Edits to a minibinder against a TfoX N-terminal domain-containing protein

Target sequence: MPYNEELDARAFSIVSKWANISRKKMFGGVCYLMNGNMLGGVYKDYLIVRLGEIRQEKALKEPFIRPFDITGKPMKGWVMVESKGCEDKQLRKWLEDARVFVATLPEKK

Starting binder sequence: QEIDLENVKLDEESVRKAMIYLIQRRGYTFRQALDRLEEVMKKRGQADEFRVQTNDAEAAAEFKRIEAARAAAQ

The site on the target, a TfoX N-terminal domain-containing protein, combines strands and loops. The strands supply nonpolar C31, M38, I48 and W78, along with Y43 and R50. The loops add M26, F27, F68, I70, T71, M75 and several lysines. The 74-residue helical binder starts out meeting this surface mainly through helix 3 and the following loop. Below, edited residues belong to the binder, and the partners they touch belong to the target. All structures and binding effects described here are computed, not measured.

The first mutant combines R31→W, D35→T and V52→K. R31 lies near the like-charged K73, D35 has no steady partner, and V52, in helix 3, rests against M38, M75 and W78. The mutant is predicted to bind far worse than the start, which remains the running best. It has no reliable pose, plausibly because a charged lysine is costly to bury among nonpolar residues, though the other edits may contribute.

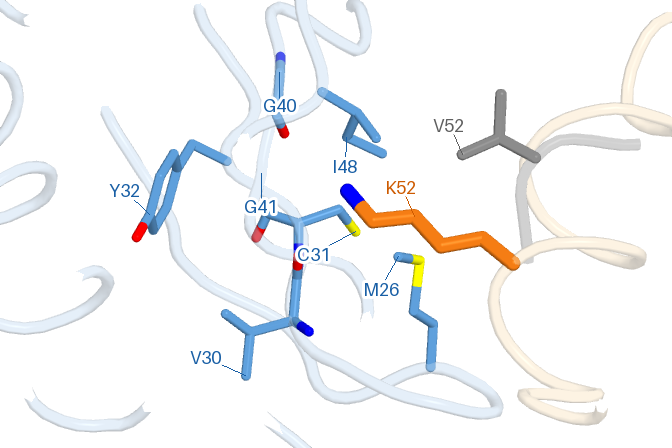
V52→K laid onto the earlier pose near target M26, C31 and I48, with the old side chain gray, the new one orange and target residues blue. The close-ups each come from a single predicted structure, whose polar contacts are dashed; the text counts only contacts that most of the models share.

The next mutant carries R51→M, V52→F and A60→V. R51 lies against M75, V52 meets M38, M75 and W78, and A60, in helix 4, only grazes T71. This combination comes out far ahead in the prediction, and all three edits enter the running best. M51 keeps the M75 contact, F52 reaches M26, C31, M38, I48, F68 and W78, and V60 covers I70 and T71. The phenyl ring probably fills a hydrophobic pocket that valine leaves partly empty, but its share of the gain is not isolated.

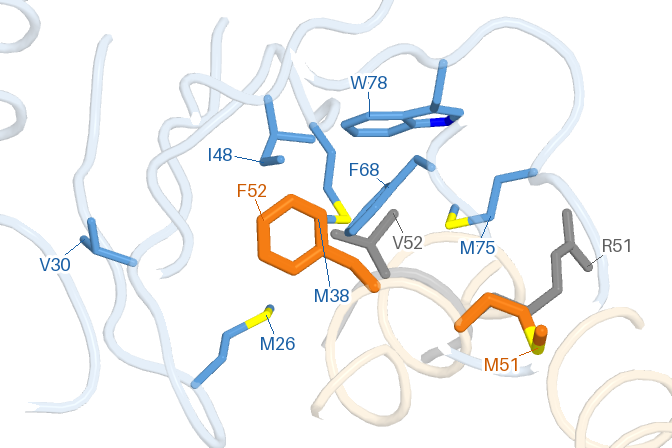
V52→F and R51→M with target M26, M38, I48, F68, M75 and W78.

D48→V, E49→Q and V60→T are then tried together. In helix 3, D48 forms a salt bridge with R50, while E49 pairs with K24 and touches M26 and M38. V60 contacts I70 and T71. The edits are expected to hurt greatly and are dropped. The binder cannot be placed with confidence, perhaps because it loses two acids that complement basic target residues.

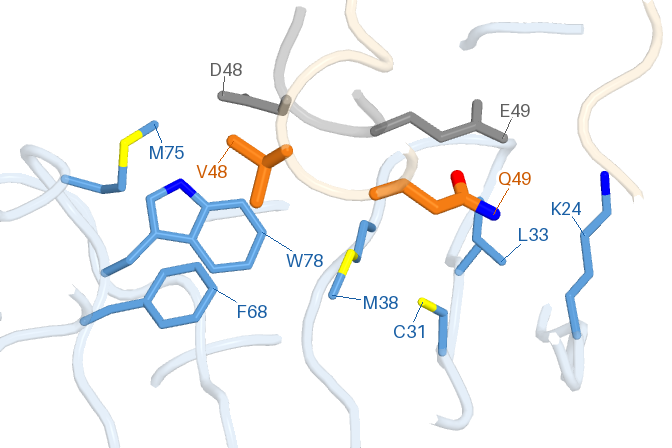
D48→V and E49→Q with target K24, M38, M75 and W78.

Another mutant makes E12→V, E49→S and V60→N. E12, in helix 1, leans on F27, E49 bridges to K24, and V60 sits against I70 and T71. The result is far inferior by the score, and no dependable pose emerges. Short serine and polar asparagine may both cover nonpolar surface poorly.

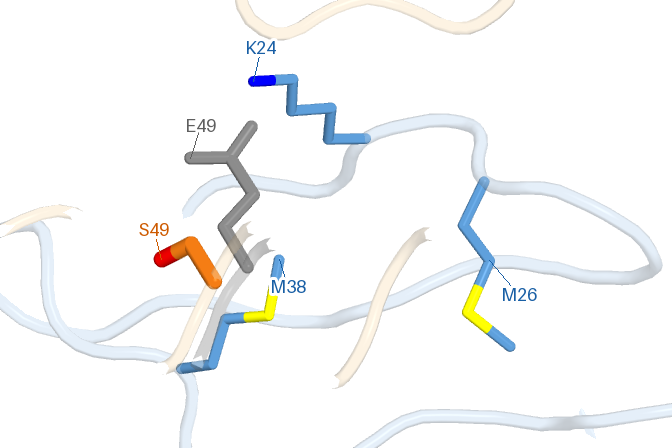
E49→S with target K24, M26 and M38.

V15→I, F30→Q and F52→W follow. V15 brushes F27, F30 in helix 2 touches T71, and F52 occupies the pocket. This mutant falls far behind in the prediction. W52 stays in the pocket, reaching G40, G41 and M75 but losing M38. I15 and Q30 have no steady partners, and binder V60 loses I70. The larger ring may shift the binder, or the lost helix 2 packing may matter more.

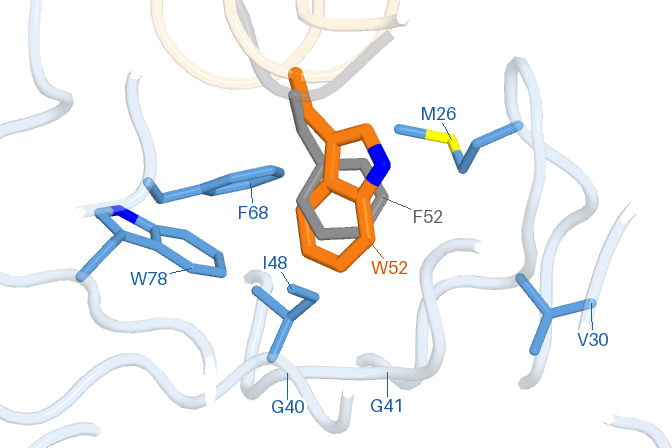
F52→W with target M26, G40, G41, I48, F68 and W78.

The next edits are R31→Q, N55→H and V60→T. R31 now touches K73 and hydrogen-bonds to the T71 backbone. Loop residue N55 nestles against F68 and I70, bonding to the I70 backbone, and V60 contacts I70 and T71. Predicted binding is far worse, with no trustworthy pose. All three positions hold the same target loop, so that grip is probably disrupted.

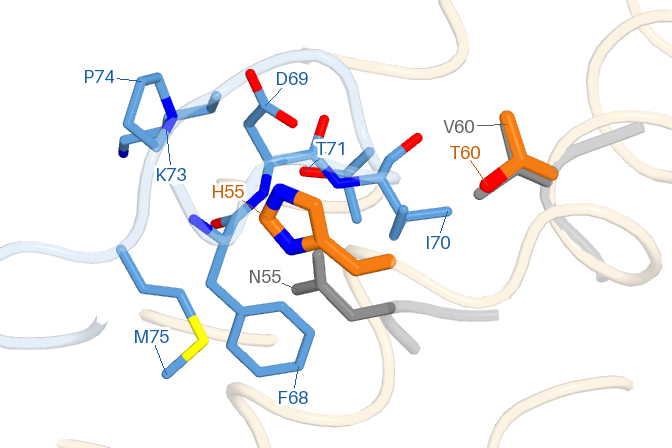
N55→H and V60→T laid onto the earlier pose beside target F68, I70 and T71.

D56→N alone changes a loop residue that touches F27 and Y43 and hydrogen-bonds to Y43. The mutant is inferior by the score. N56 keeps both packing contacts but loses the hydrogen bond, suggesting that a carboxylate suits the tyrosine better than a neutral amide of similar shape.

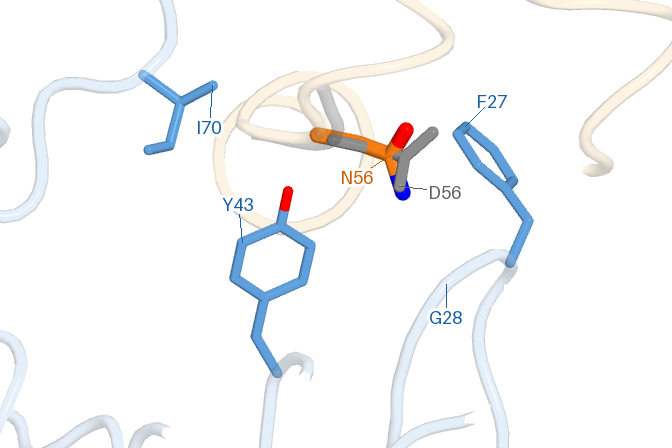
D56→N with target F27, G28, Y43 and I70.

E12→L, F30→H and E38→Q alter residues that respectively touch F27, touch T71 and form a salt bridge with K73. Together they are expected to hurt a great deal. L12 adds M26, but H30 and Q38 lack steady contacts, and binder L34 and V60 lose T71 and I70 respectively. A looser hold on that target loop likely outweighs the added packing.

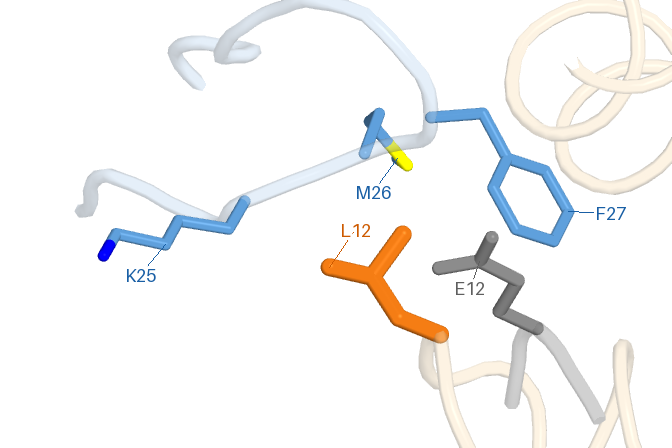
E12→L with target K25, M26 and F27.

A further mutant combines R16→K, F52→N and A57→I. R16 skims F27, F52 fills the pocket, and the A57 backbone hydrogen-bonds to Y43. The prediction puts it far behind the running best and gives no reliable placement. A small polar side chain in the hydrophobic pocket is the likeliest cause, although it is not tested alone.

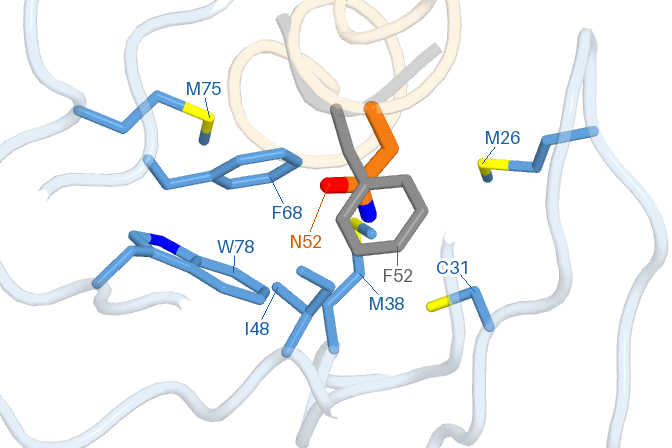
F52→N laid onto the earlier pose among target M26, C31, M38, I48, F68 and W78.

D48→M, made singly, replaces the acid paired with R50. The mutant is predicted to bind far worse, and its pose is uncertain. Methionine cannot form the salt bridge, and nearby nonpolar target residues apparently offer no compensation. Loss of D48 could also account for the earlier mutant containing D48→V.

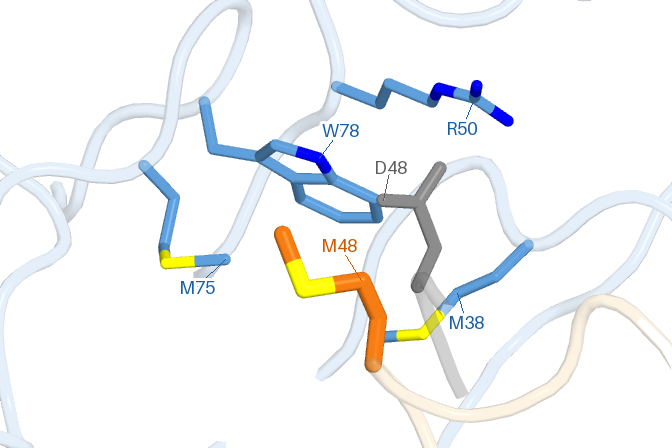
D48→M with target M38, R50, M75 and W78.

Next come R31→Y, M51→R and D56→V. R31 contacts K73 and the T71 backbone, M51 lies on M75, and D56 engages F27 and Y43. By the score, this mutant is far inferior. Y31 keeps the backbone bond and R51 still touches M75, but V56 loses F27 and the Y43 hydrogen bond, and binder E38 loses its bridge to K73. The missing Y43 bond echoes D56→N and may explain part of the decline.

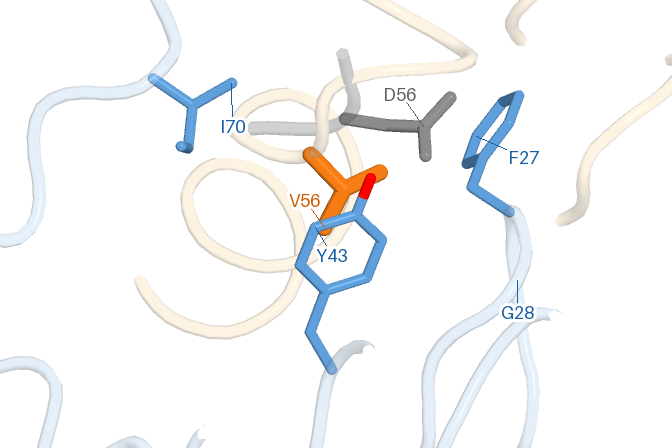
D56→V with target F27, G28, Y43 and I70.

F30→L, D35→A and E58→D form the next mutant. F30 touches T71, D35 now pairs with K73, and E58, in helix 4, has no steady partner. It comes out far behind in the prediction, without a dependable pose. The two helix 2 edits seem the likelier cause, since they alter existing contacts.

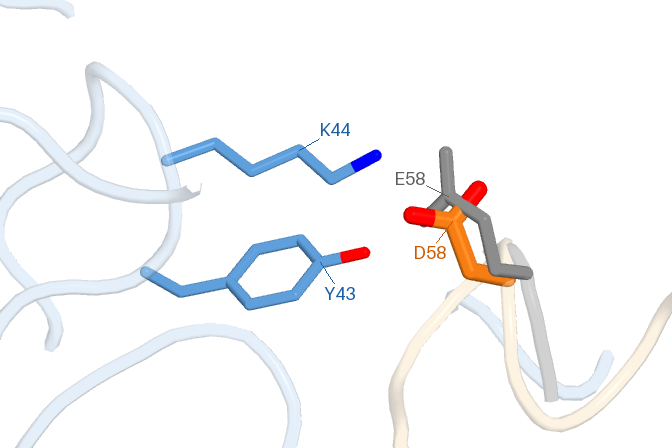
E58→D with target Y43 and K44.

E38→N, D56→R and V60→D change the binder's contacts with K73, with F27 and Y43, and with I70 and T71, respectively. The set is expected to hurt severely, and the complex cannot be modelled confidently. Removing a salt bridge, putting arginine near target K44 and setting an acid against I70 could each contribute.

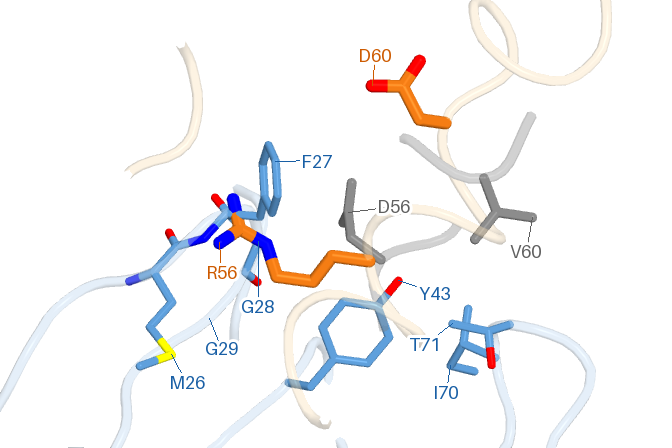
D56→R and V60→D laid onto the earlier pose near target F27, Y43, I70 and T71.

E49→D shortens the acid that pairs with K24 and touches M26 and M38. Predicted binding is about the same, and the running best keeps E49. D49 retains M38 and pairs with K108 instead, so one lysine seems able to stand in for the other.

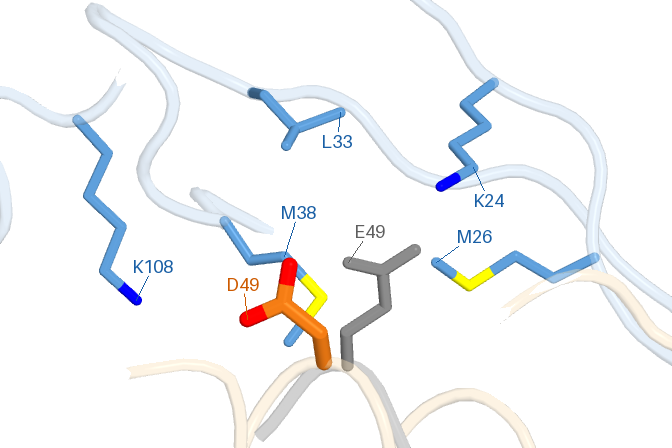
E49→D with target K24, M26, M38 and K108.

T54→V swaps a hydroxyl for a methyl at the end of helix 3, where threonine only grazes F27 and T71. The mutant is far superior by the score and becomes the running best. V54 touches those residues just as lightly, so its own contacts do not explain the gain. Elsewhere, binder D48 gains packing and a hydrogen bond with W78, and binder Q53 bonds to the F27 backbone, while binder R31 loses its bond to T71. Valine may act indirectly by seating helix 3 better.

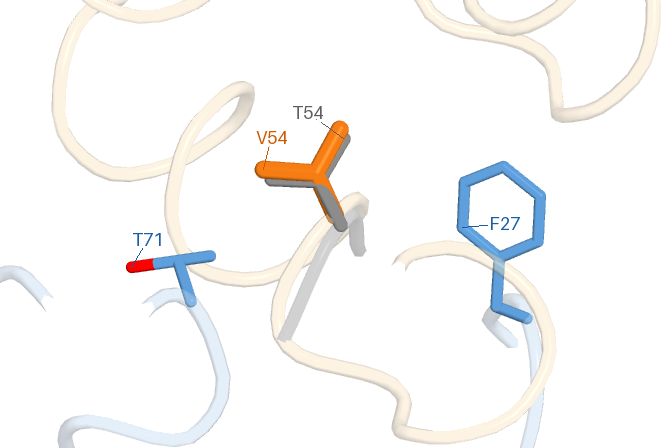
T54→V with target F27 and T71.

On this background, E12→M replaces the glutamate lying against F27. The mutant comes out roughly level in the prediction and is not kept. M12 adds contact with M26, while binder D56 loses its hydrogen bond to Y43, and the two effects may cancel.

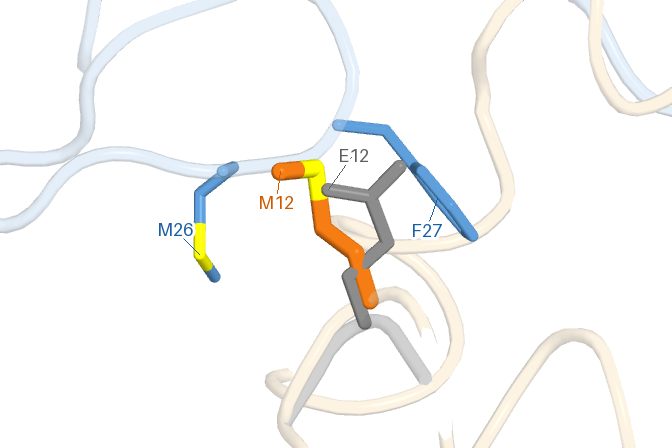
E12→M with target M26 and F27.

The best design overall carries R51→M, V52→F, T54→V and A60→V, and is predicted to bind far better than the start, with a confidently modelled interface.

Final binder sequence: QEIDLENVKLDEESVRKAMIYLIQRRGYTFRQALDRLEEVMKKRGQADEFMFQVNDAEAVAEFKRIEAARAAAQ

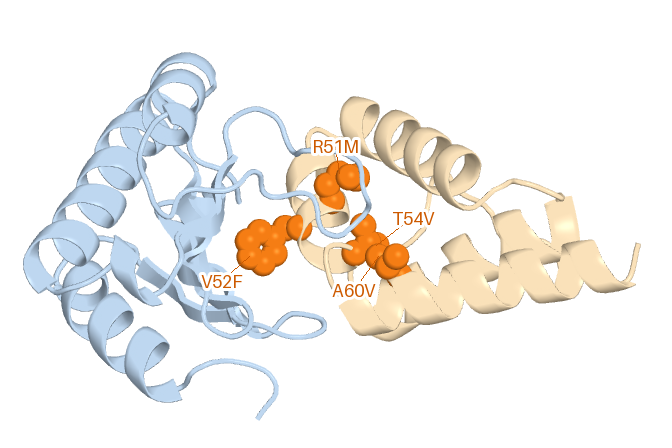
The final complex, with the target pale blue, the binder pale orange and the side chains that differ from the start as orange spheres.

The predictions favor a hydrophobic center ringed by specific polar contacts. Binder F52 fills the pocket lined by target M26, C31, M38, I48, F68 and W78, supported by nonpolar M51 against M75 and V60 against I70 and T71, although these three are only shown to help together. Single edits favor valine over threonine at binder position 54, aspartate at 48 for target R50, and aspartate at 56 for target Y43. Position 49 accepts either acid, and position 12 accepts glutamate or methionine. Combined edits suggest, less firmly, keeping binder F30 and N55 against the target's F68–T71 stretch and acids at 35 and 38 facing K73. The changes to avoid appear to be lysine, asparagine or tryptophan at 52, polar side chains at 60, and removal of the acid at 48 or 56.